Side-chain replacements in a minibinder against an SRPBCC family protein

Target, an SRPBCC family protein from Puniceibacterium antarcticum: MRVNFTAQEDIKAPLDQVFAELSDFEAILAAVTQQGGEVQRTDDGDATGVGSRWSSAFELNDKMREITVTLTEYVPPNAMAFVAVSAGIELQARVDLVALTSVETRVDVVVDMLPKTMSARLLMQPMKLARGKLADKFQSRVKTYAKELETRLNHTA

Starting binder, 87 residues in four helices: STLIEEVEDLRDFWQYFVPDPDPEVQRVPDVLLKVIQNLKKWKNGDITDEQYLDQLDSYTKNEKGVPDDEAQEQVDFNRMVLEKLSQ

Predicted structure:
């Protein structure tokens, strides 16, 4: 049993700039976990590539929690894929980018959530029941992020 | 850690990462809370096996947009969880 979300957004910015922003995994993980740049690189490599891994530890309700992210595909400037693991849930994400013009980029996002424990599977039931609304919210959040990125990239010109 | 603790952790995770106040989004942690409450009642002997299963099945069977095969898969899963907890 799994839950799948997809989104597509067009960003008025060059492909290489969009890719650079979306591949800043340390910054993105820090923002997602609200840890303000306290994300640790946990693989032995120096350069970003397949096998690159980051971890963020954060406190939630008096317990230390952890998210780990491993890069599983990295094809600059067109594709990246990663696996994030926490709380018995595996999140598999793929981001594909293509230039529509020299100043416009299309981004496709696919996310699969897979339960790895009995408790995580209990979460999948209400998620599947709310699938339509969750998909709408996912697409809206990706759209909002895409607009913020577009604004940021165009204000530095 | 127990199954109840793990579901409580997942509910906490949801509230932390998905703090959207939309009632339809909040249905997810609300169902998890009811799952936790149902497990606690069953563990304490306050409800029977049948009452436990009926309550969980009602969350699946009463929801629009769930295909019949997915609903049956969840019904079967609820029974598997109970069998495992009873060992």
């Amino acid at each position: 049993m799994r839950v799948n979300f997809t989104a597509q957004e067009d960003i008025k910015a060059p492909l290489d700039q969009v890719f650079a922003e979306l591949s800043d995994f340390e910054a993105i993980l820090a923002a997602v976990t609200q840890q303000g740049g306290e994300v640790q690189r946990t693989d032995d490599g120096d350069a970003t590539g397949v096998g690159s891994r980051w971890s963020s530890a954060f406190e939630l309700n008096d317990k230390m929690r952890e998210i780990t992210v491993t890069l599983t595909e990295y094809v600059p400037p067109n594709a990246m894929a990663f696996v994030a693991v926490s709380a018995g849930i595996e999140l598999q994400a793929r981001v594909d980018l293509v230039a529509l013009t020299s100043v416009e980029t299309r981004v496709d996002v696919v996310v699969d959530m897979l339960p790895k424990t009995m408790s995580a599977r209990l979460l999948m039931q209400p998620m599947k029941l709310a699938r339509g609304k969750l998909a709408d919210k996912f697409q809206s959040r990706v759209k909002t992020y895409a607009k913020e990125l577009e604004t940021r990239l165009n204000h530095t010109a | 850690s127990t199954l109840i603790e793990e579901v409580e952790d997942l509910r906490d995770f949801w509230q932390y990462f998905v703090p959207d106040p939309d009632p339809e989004v909040q249905r997810v942690p609300d169902v998890l809370l009811k799952v936790i409450q149902n497990l606690k009642k069953w563990k304490n002997g306050d409800i029977t096996d049948e009452q436990y299963l009926d309550q969980l099945d009602s969350y699946t069977k009463n929801e629009k947009g769930v295909p019949d095969d997915e609903a049956q898969e969840q019904v079967d899963f609820n029974r598997m969880v109970l069998e495992k907890l009873s060992q």

The target site combined a largely helical stretch from Met118 to Arg141 with strand residues including Phe58, Leu60 and Ile89. Its nonpolar surface was accompanied by the basic side chains of Lys63, Arg65, Lys133 and Lys137. All structures and binding outcomes were computed, not measured. Each trial altered the incumbent, the best design so far, and was compared with it.

Trial 1. The binder received glutamate in place of Asp9, leucine in place of Pro19 and isoleucine in place of Phe77. Asp9 had formed salt bridges with target Lys63 and Arg65, Pro19 had grazed Arg141, and Phe77 had rested against Met118, Arg121 and Leu122. The predicted binding verdict was strongly unfavorable, and the incumbent stood. Glu9 hydrogen-bonded to target Ser86 but lost the salt bridges, Leu19 still grazed Arg141, and Ile77 reached only Arg121. Lost charge pairing and reduced nonpolar cover were both plausible causes.

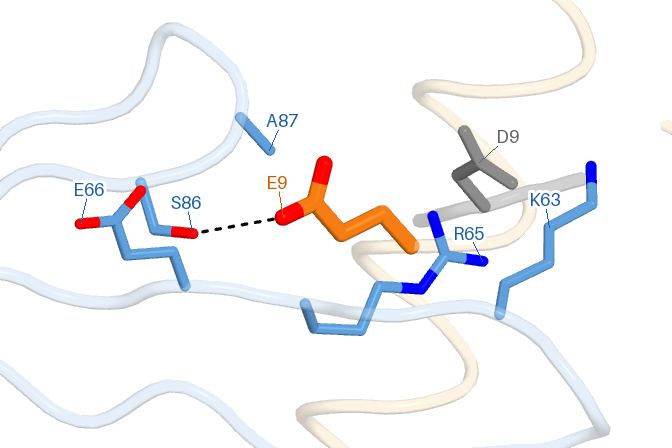
Glutamate in place of binder Asp9 near target Lys63, Arg65 and Ser86, with the old side chain gray, the new one orange and target residues blue. Dashes in these pictures mark polar contacts in a single prediction; the text counts only contacts that most of the models share.

Trial 2. Threonine was put in place of binder Glu6, glutamate in place of Tyr16 and isoleucine in place of Phe17. Glu6 had hydrogen-bonded to target Ser119, while the aromatic pair had covered a patch including Val32, Phe58, Leu60 and Ile67. Scoring suggested far poorer binding, and the replacements were dropped. No reliable bound arrangement emerged. Removing both rings and bringing a charge to a nonpolar patch may have been responsible.

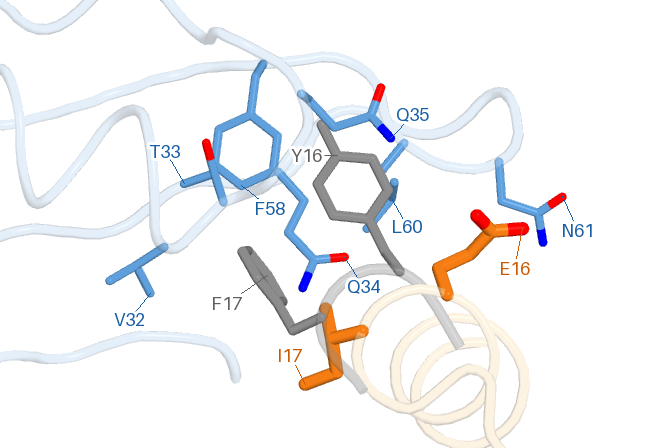
Glutamate and isoleucine in place of binder Tyr16 and Phe17, with target Val32, Thr33, Phe58 and Leu60.

Trial 3. The binder's loop took glutamate in place of Asp20 and tryptophan in place of Asp22. Asp20 had paired with target Lys137 and Arg141, and Asp22 with Lys133 and Lys137. The variant was predicted to bind much less avidly and was discarded. Its placement on the target was uncertain, but a bulky, uncharged ring probably suited this basic patch poorly.

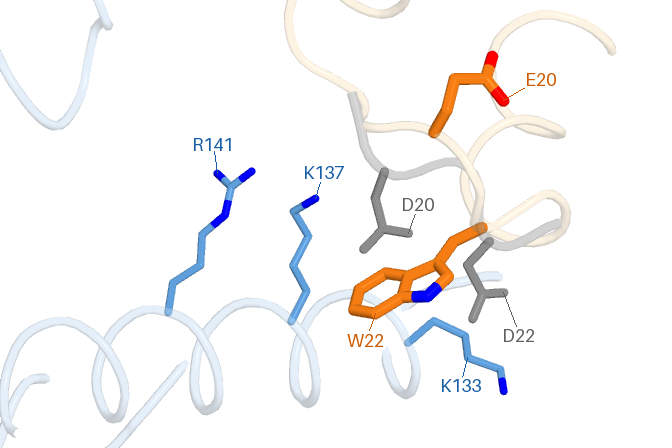
Glutamate and tryptophan in place of binder Asp20 and Asp22, with target Lys133, Lys137 and Arg141.

Trial 4. Isoleucine was tested in place of binder Val25, and valine in place of Asn78. Val25 had lain against target Leu134 and Lys137, and Asn78 had skimmed Gln125. The computed verdict was neutral, leaving the incumbent unchanged. Ile25 met target Lys133 and Leu134, while Val78 skimmed Leu122. The extra carbon at position 25 apparently shifted the packing without improving it.

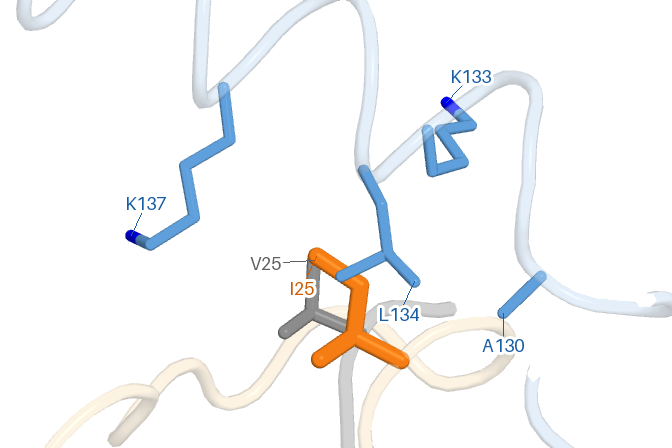
Isoleucine in place of binder Val25, with target Lys133, Leu134 and Lys137.

Trial 5. The binder's first helix received leucine in place of Val7, methionine in place of Phe13 and phenylalanine in place of Trp14. Val7 had touched target Ser119; Phe13 had touched Phe58, Arg65 and Ala87; and Trp14 had touched Met127 and Leu134. Scoring suggested better binding, and this design became the incumbent. Leu7 extended to target Leu122, whereas Met13 retained only Ala87 and Phe14 only Met127. Longer reach at position 7 and smaller side chains nearby may have seated the helix better, though their contributions were not separated.

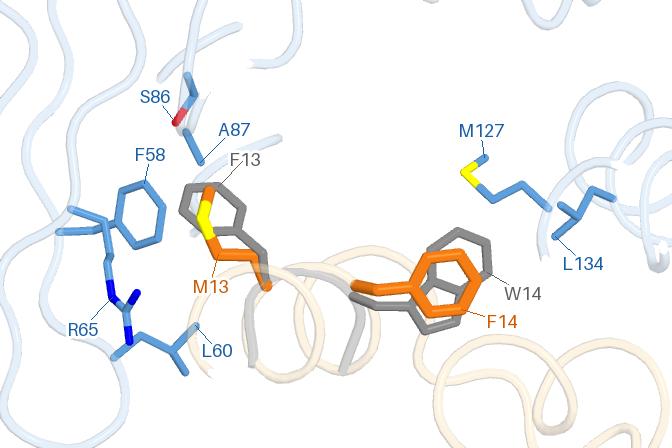
Methionine and phenylalanine in place of binder Phe13 and Trp14, with target Phe58, Ala87, Met127 and Leu134.

Trial 6. Alanine went in place of binder Leu7, and phenylalanine in place of Val28. Leu7 had contacted target Ser119 and Leu122, and Val28 had contacted Pro126 and Met127. In the prediction, this binder held the target far less avidly, so neither replacement was kept. Ala7 exchanged its partners for target Leu123, while Phe28 gained none. Too little bulk at position 7, or too much at 28, could have unsettled the fit.

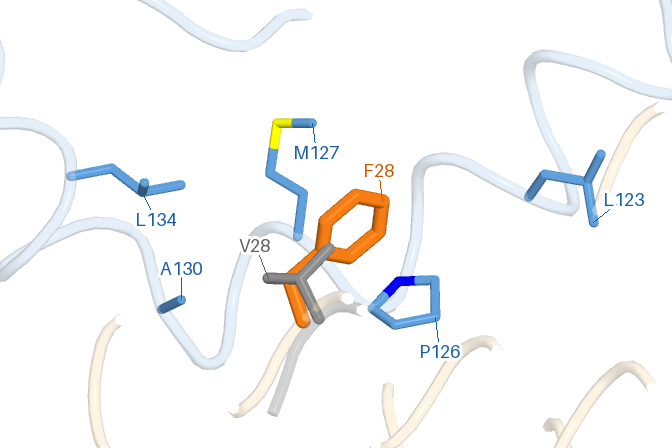
Phenylalanine in place of binder Val28, with target Leu123, Pro126 and Met127.

Trial 7. The binder carried glutamate in place of Asp22 and methionine in place of Phe77. Asp22 had paired with target Lys133 and Lys137, and Phe77 had covered Met118, Arg121 and Leu122. The modelled verdict was neutral, and the incumbent remained. Glu22 kept the salt bridge to target Lys137, and Met77 kept Arg121 and Leu122. Preserving the charge and the nonpolar reach, unlike the earlier tryptophan and isoleucine, seemed sufficient.

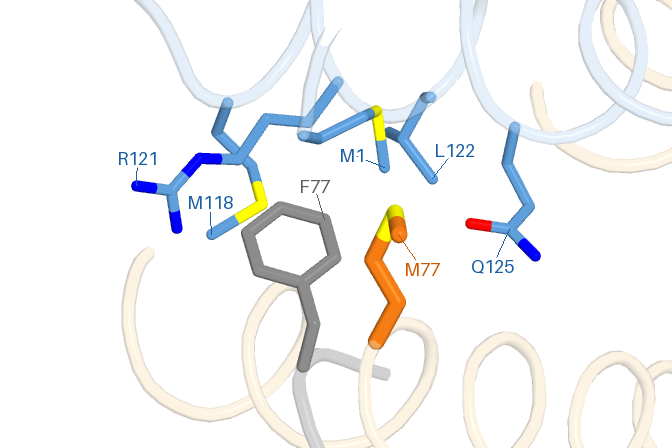
Methionine in place of binder Phe77, with target Met118, Arg121 and Leu122.

Trial 8. Isoleucine was introduced in place of binder Leu10, proline in place of Glu63 and methionine in place of Glu73. Leu10 had nestled among target Ala87, Ser119, Ala120 and Leu123; Glu63 had leaned on Lys128 and Leu129; and Glu73 had brushed Arg121. Scoring suggested poorer binding, and the variant was set aside. Ile10 lost only target Ala87, but Pro63 and Met73 made no lasting contact. Proline, which cannot donate a backbone hydrogen bond, may also have disturbed the binder's third helix.

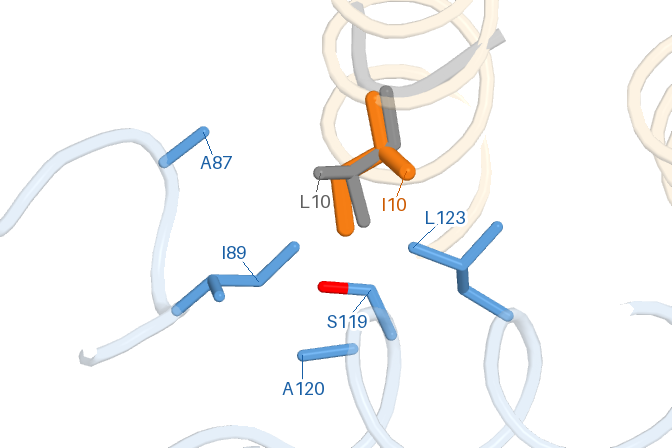
Isoleucine in place of binder Leu10, with target Ala87, Ser119, Ala120 and Leu123.

Trial 9. The binder took lysine in place of Ser1, which had no consistent partner, and leucine in place of Thr60, which had grazed target Gln125. It was predicted to bind more avidly and became the incumbent. Lys1 lay near the like-charged target Lys63, and binder Leu60 only grazed target Leu129, so neither explained the gain directly. A small repositioning may have helped, since binder Arg27 and Gln74 gained hydrogen bonds to the target backbone at Leu129 and Gln125, respectively.

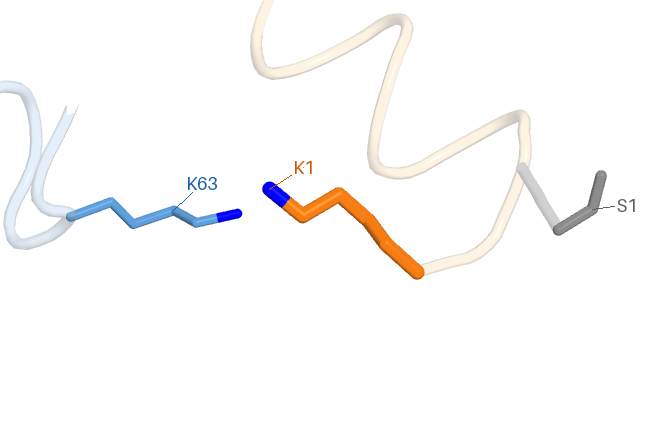
Lysine in place of binder Ser1 near target Lys63, with the old binder laid onto the new pose.

Trial 10. Isoleucine was tried in place of binder Arg27, and lysine in place of Met80. Arg27 had hydrogen-bonded to the backbone of target Leu129, and Met80 had brushed Arg121. The predicted verdict was neutral, and the incumbent was retained. Ile27 packed against target Leu129, perhaps offsetting the lost hydrogen bond, while Lys80 found no regular partner.

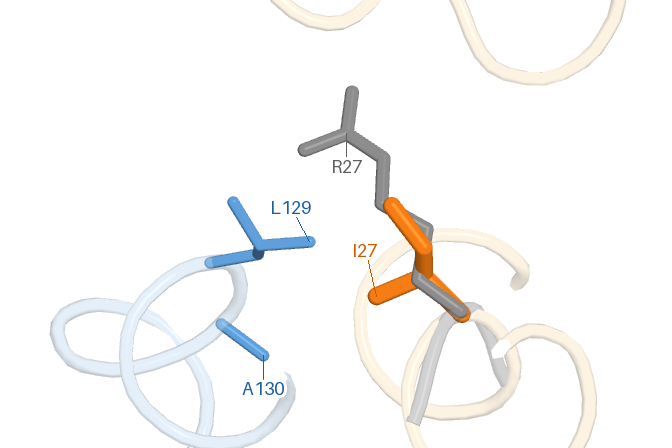
Isoleucine in place of binder Arg27, with target Leu129 and Ala130.

Trial 11. The binder received phenylalanine in place of Tyr16 and arginine in place of Glu70. Tyr16 had hydrogen-bonded to the backbone of target Thr33 and lain against Gln34, Phe58 and Leu60; Glu70 had skimmed Leu129. Scoring suggested essentially unchanged binding, so neither was adopted. Phe16 kept the packing without the hydrogen bond, and Arg70 touched target Leu129 and bonded to the Lys128 backbone. The ring seemed more important than the hydroxyl, although Arg70 could have masked a loss.

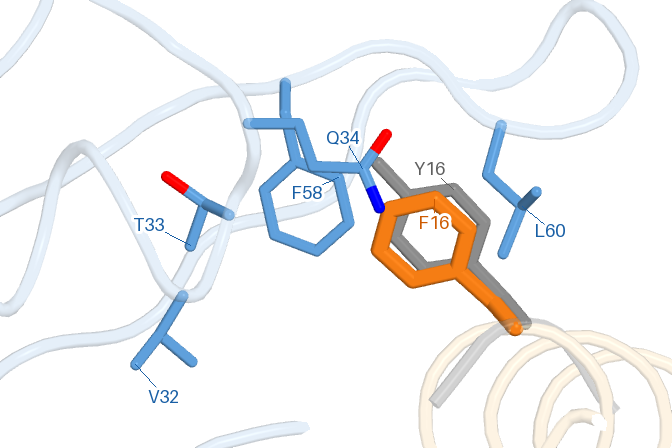
Phenylalanine in place of binder Tyr16, with target Thr33, Gln34, Phe58 and Leu60.

Trial 12. Glycine went in place of binder Glu24, and isoleucine again in place of Arg27. Glu24 had rested on target Lys133, and Arg27 had bonded to the Leu129 backbone. The variant was expected to bind much as before, and the incumbent stayed. Gly24 made only glancing contact with target Ala130 and Lys133, and Ile27 again met Leu129. Neither original side chain appeared essential.

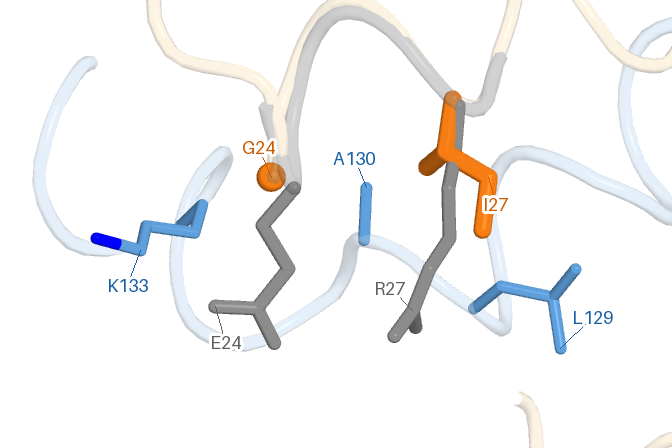
Glycine and isoleucine in place of binder Glu24 and Arg27, with target Leu129, Ala130 and Lys133.

Trial 13. The binder carried isoleucine in place of both Leu10 and Val66. Leu10 had contacted target Ile89, Ser119, Ala120 and Leu123, and Val66 had contacted Leu129. The computed verdict was neutral, and neither replacement went forward. Ile10 lost only target Ser119, and Ile66 kept Leu129. This tolerance suggested that the decline in trial 8 came mainly from position 63 or 73, although the incumbent had since changed.

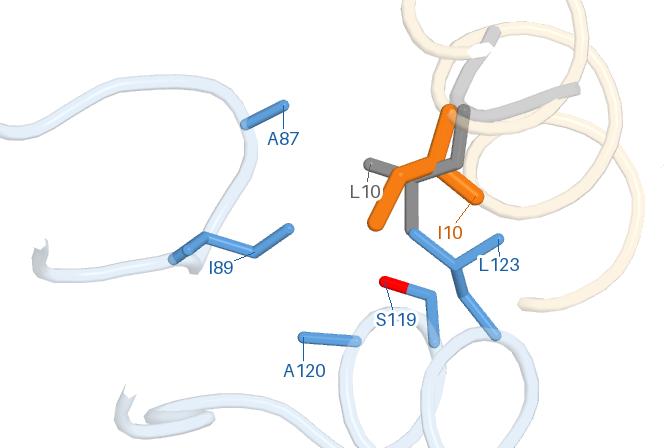
Isoleucine in place of binder Leu10, with target Ile89, Ser119, Ala120 and Leu123.

Trial 14. Tryptophan was put in place of binder Phe14, proline in place of Tyr16 and isoleucine in place of Val81. Phe14 had touched target Met127 and Leu134; Tyr16 had engaged Thr33, Gln34, Phe58 and Leu60; and Val81 had touched Met118 and Leu122. Scoring suggested poorer binding, and the incumbent held. Trp14 and Ile81 kept those partners, but Pro16 reached only target Leu60, and binder Asp9 lost its salt bridge to target Arg65. Proline was the likeliest cause, removing a ring and possibly distorting the helix.

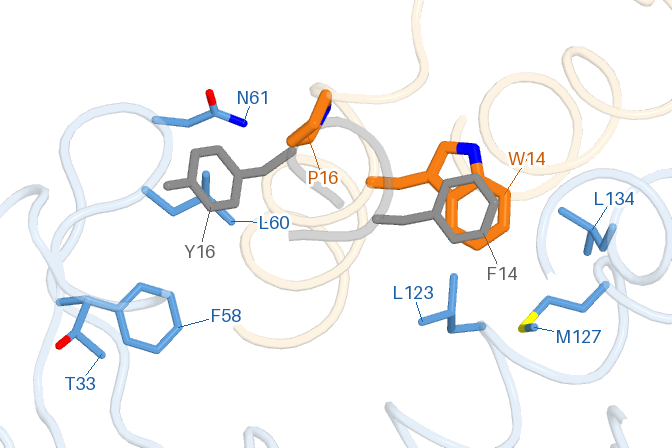
Tryptophan and proline in place of binder Phe14 and Tyr16, with target Phe58, Leu60, Met127 and Leu134.

Trial 15. The binder took leucine in place of Asn38, which had no stable target contact, and glutamine in place of Asn78, which had grazed target Leu122. It was predicted to bind about as before, and the incumbent was kept. Leu38 stayed off the interface and Gln78 still only grazed target Leu122, which probably explained the lack of effect.

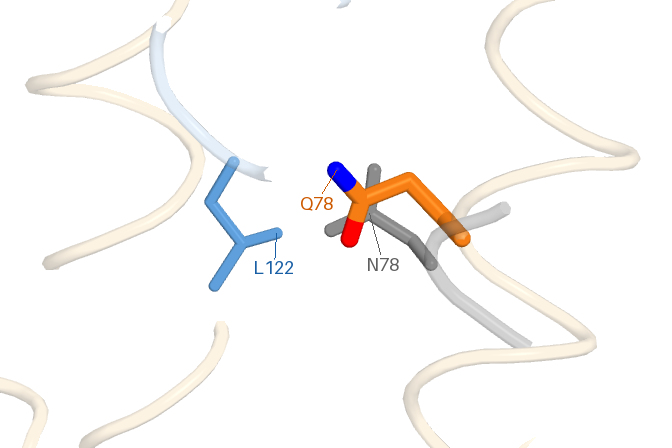
Glutamine in place of binder Asn78, with target Leu122.

The best design came from trial 9 and carried Lys1, Leu7, Met13, Phe14 and Leu60. It was predicted to bind far better than the starting binder, with a confidently modelled interface.

Final binder: KTLIEELEDLRDMFQYFVPDPDPEVQRVPDVLLKVIQNLKKWKNGDITDEQYLDQLDSYLKNEKGVPDDEAQEQVDFNRMVLEKLSQ

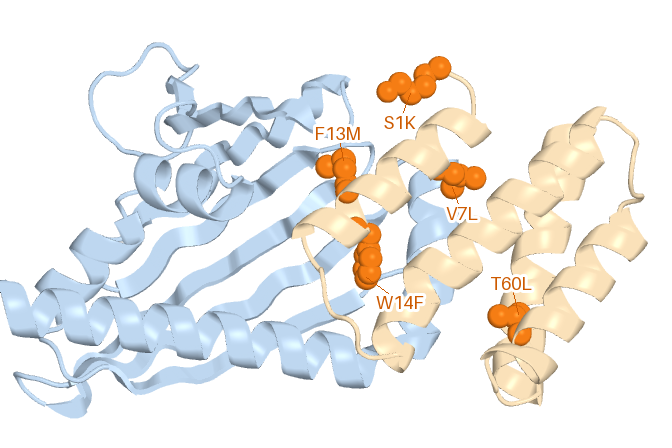
The final complex, with the target pale blue, the binder pale orange and side chains that differ from the start as orange spheres.

The predictions favored a nonpolar face on the binder's first helix: leucine at 7 against target Leu122, leucine or isoleucine at 10 against Ile89 and Leu123, Met13 and Phe14 beside Ala87 and Met127, and aromatic rings at 16 and 17 over Phe58. Phenylalanine or methionine at binder position 77 suited target Arg121 and Leu122. Acidic binder residues complemented the basic patches, with Asp9 and Asp12 facing target Arg65, and Asp20 and an acid at 22 facing Lys137 and Lys133. Binder Lys1 and Leu60 were favored as a pair, for unclear reasons, while positions 24, 27, 38 and 78 tolerated change. With the caveat that replacements were always tested in combination, the predictions argued against helical prolines, loss of the rings at 16 and 17, glutamate at 9, alanine at 7, isoleucine at 77, and bulky aromatics at 22 or 28.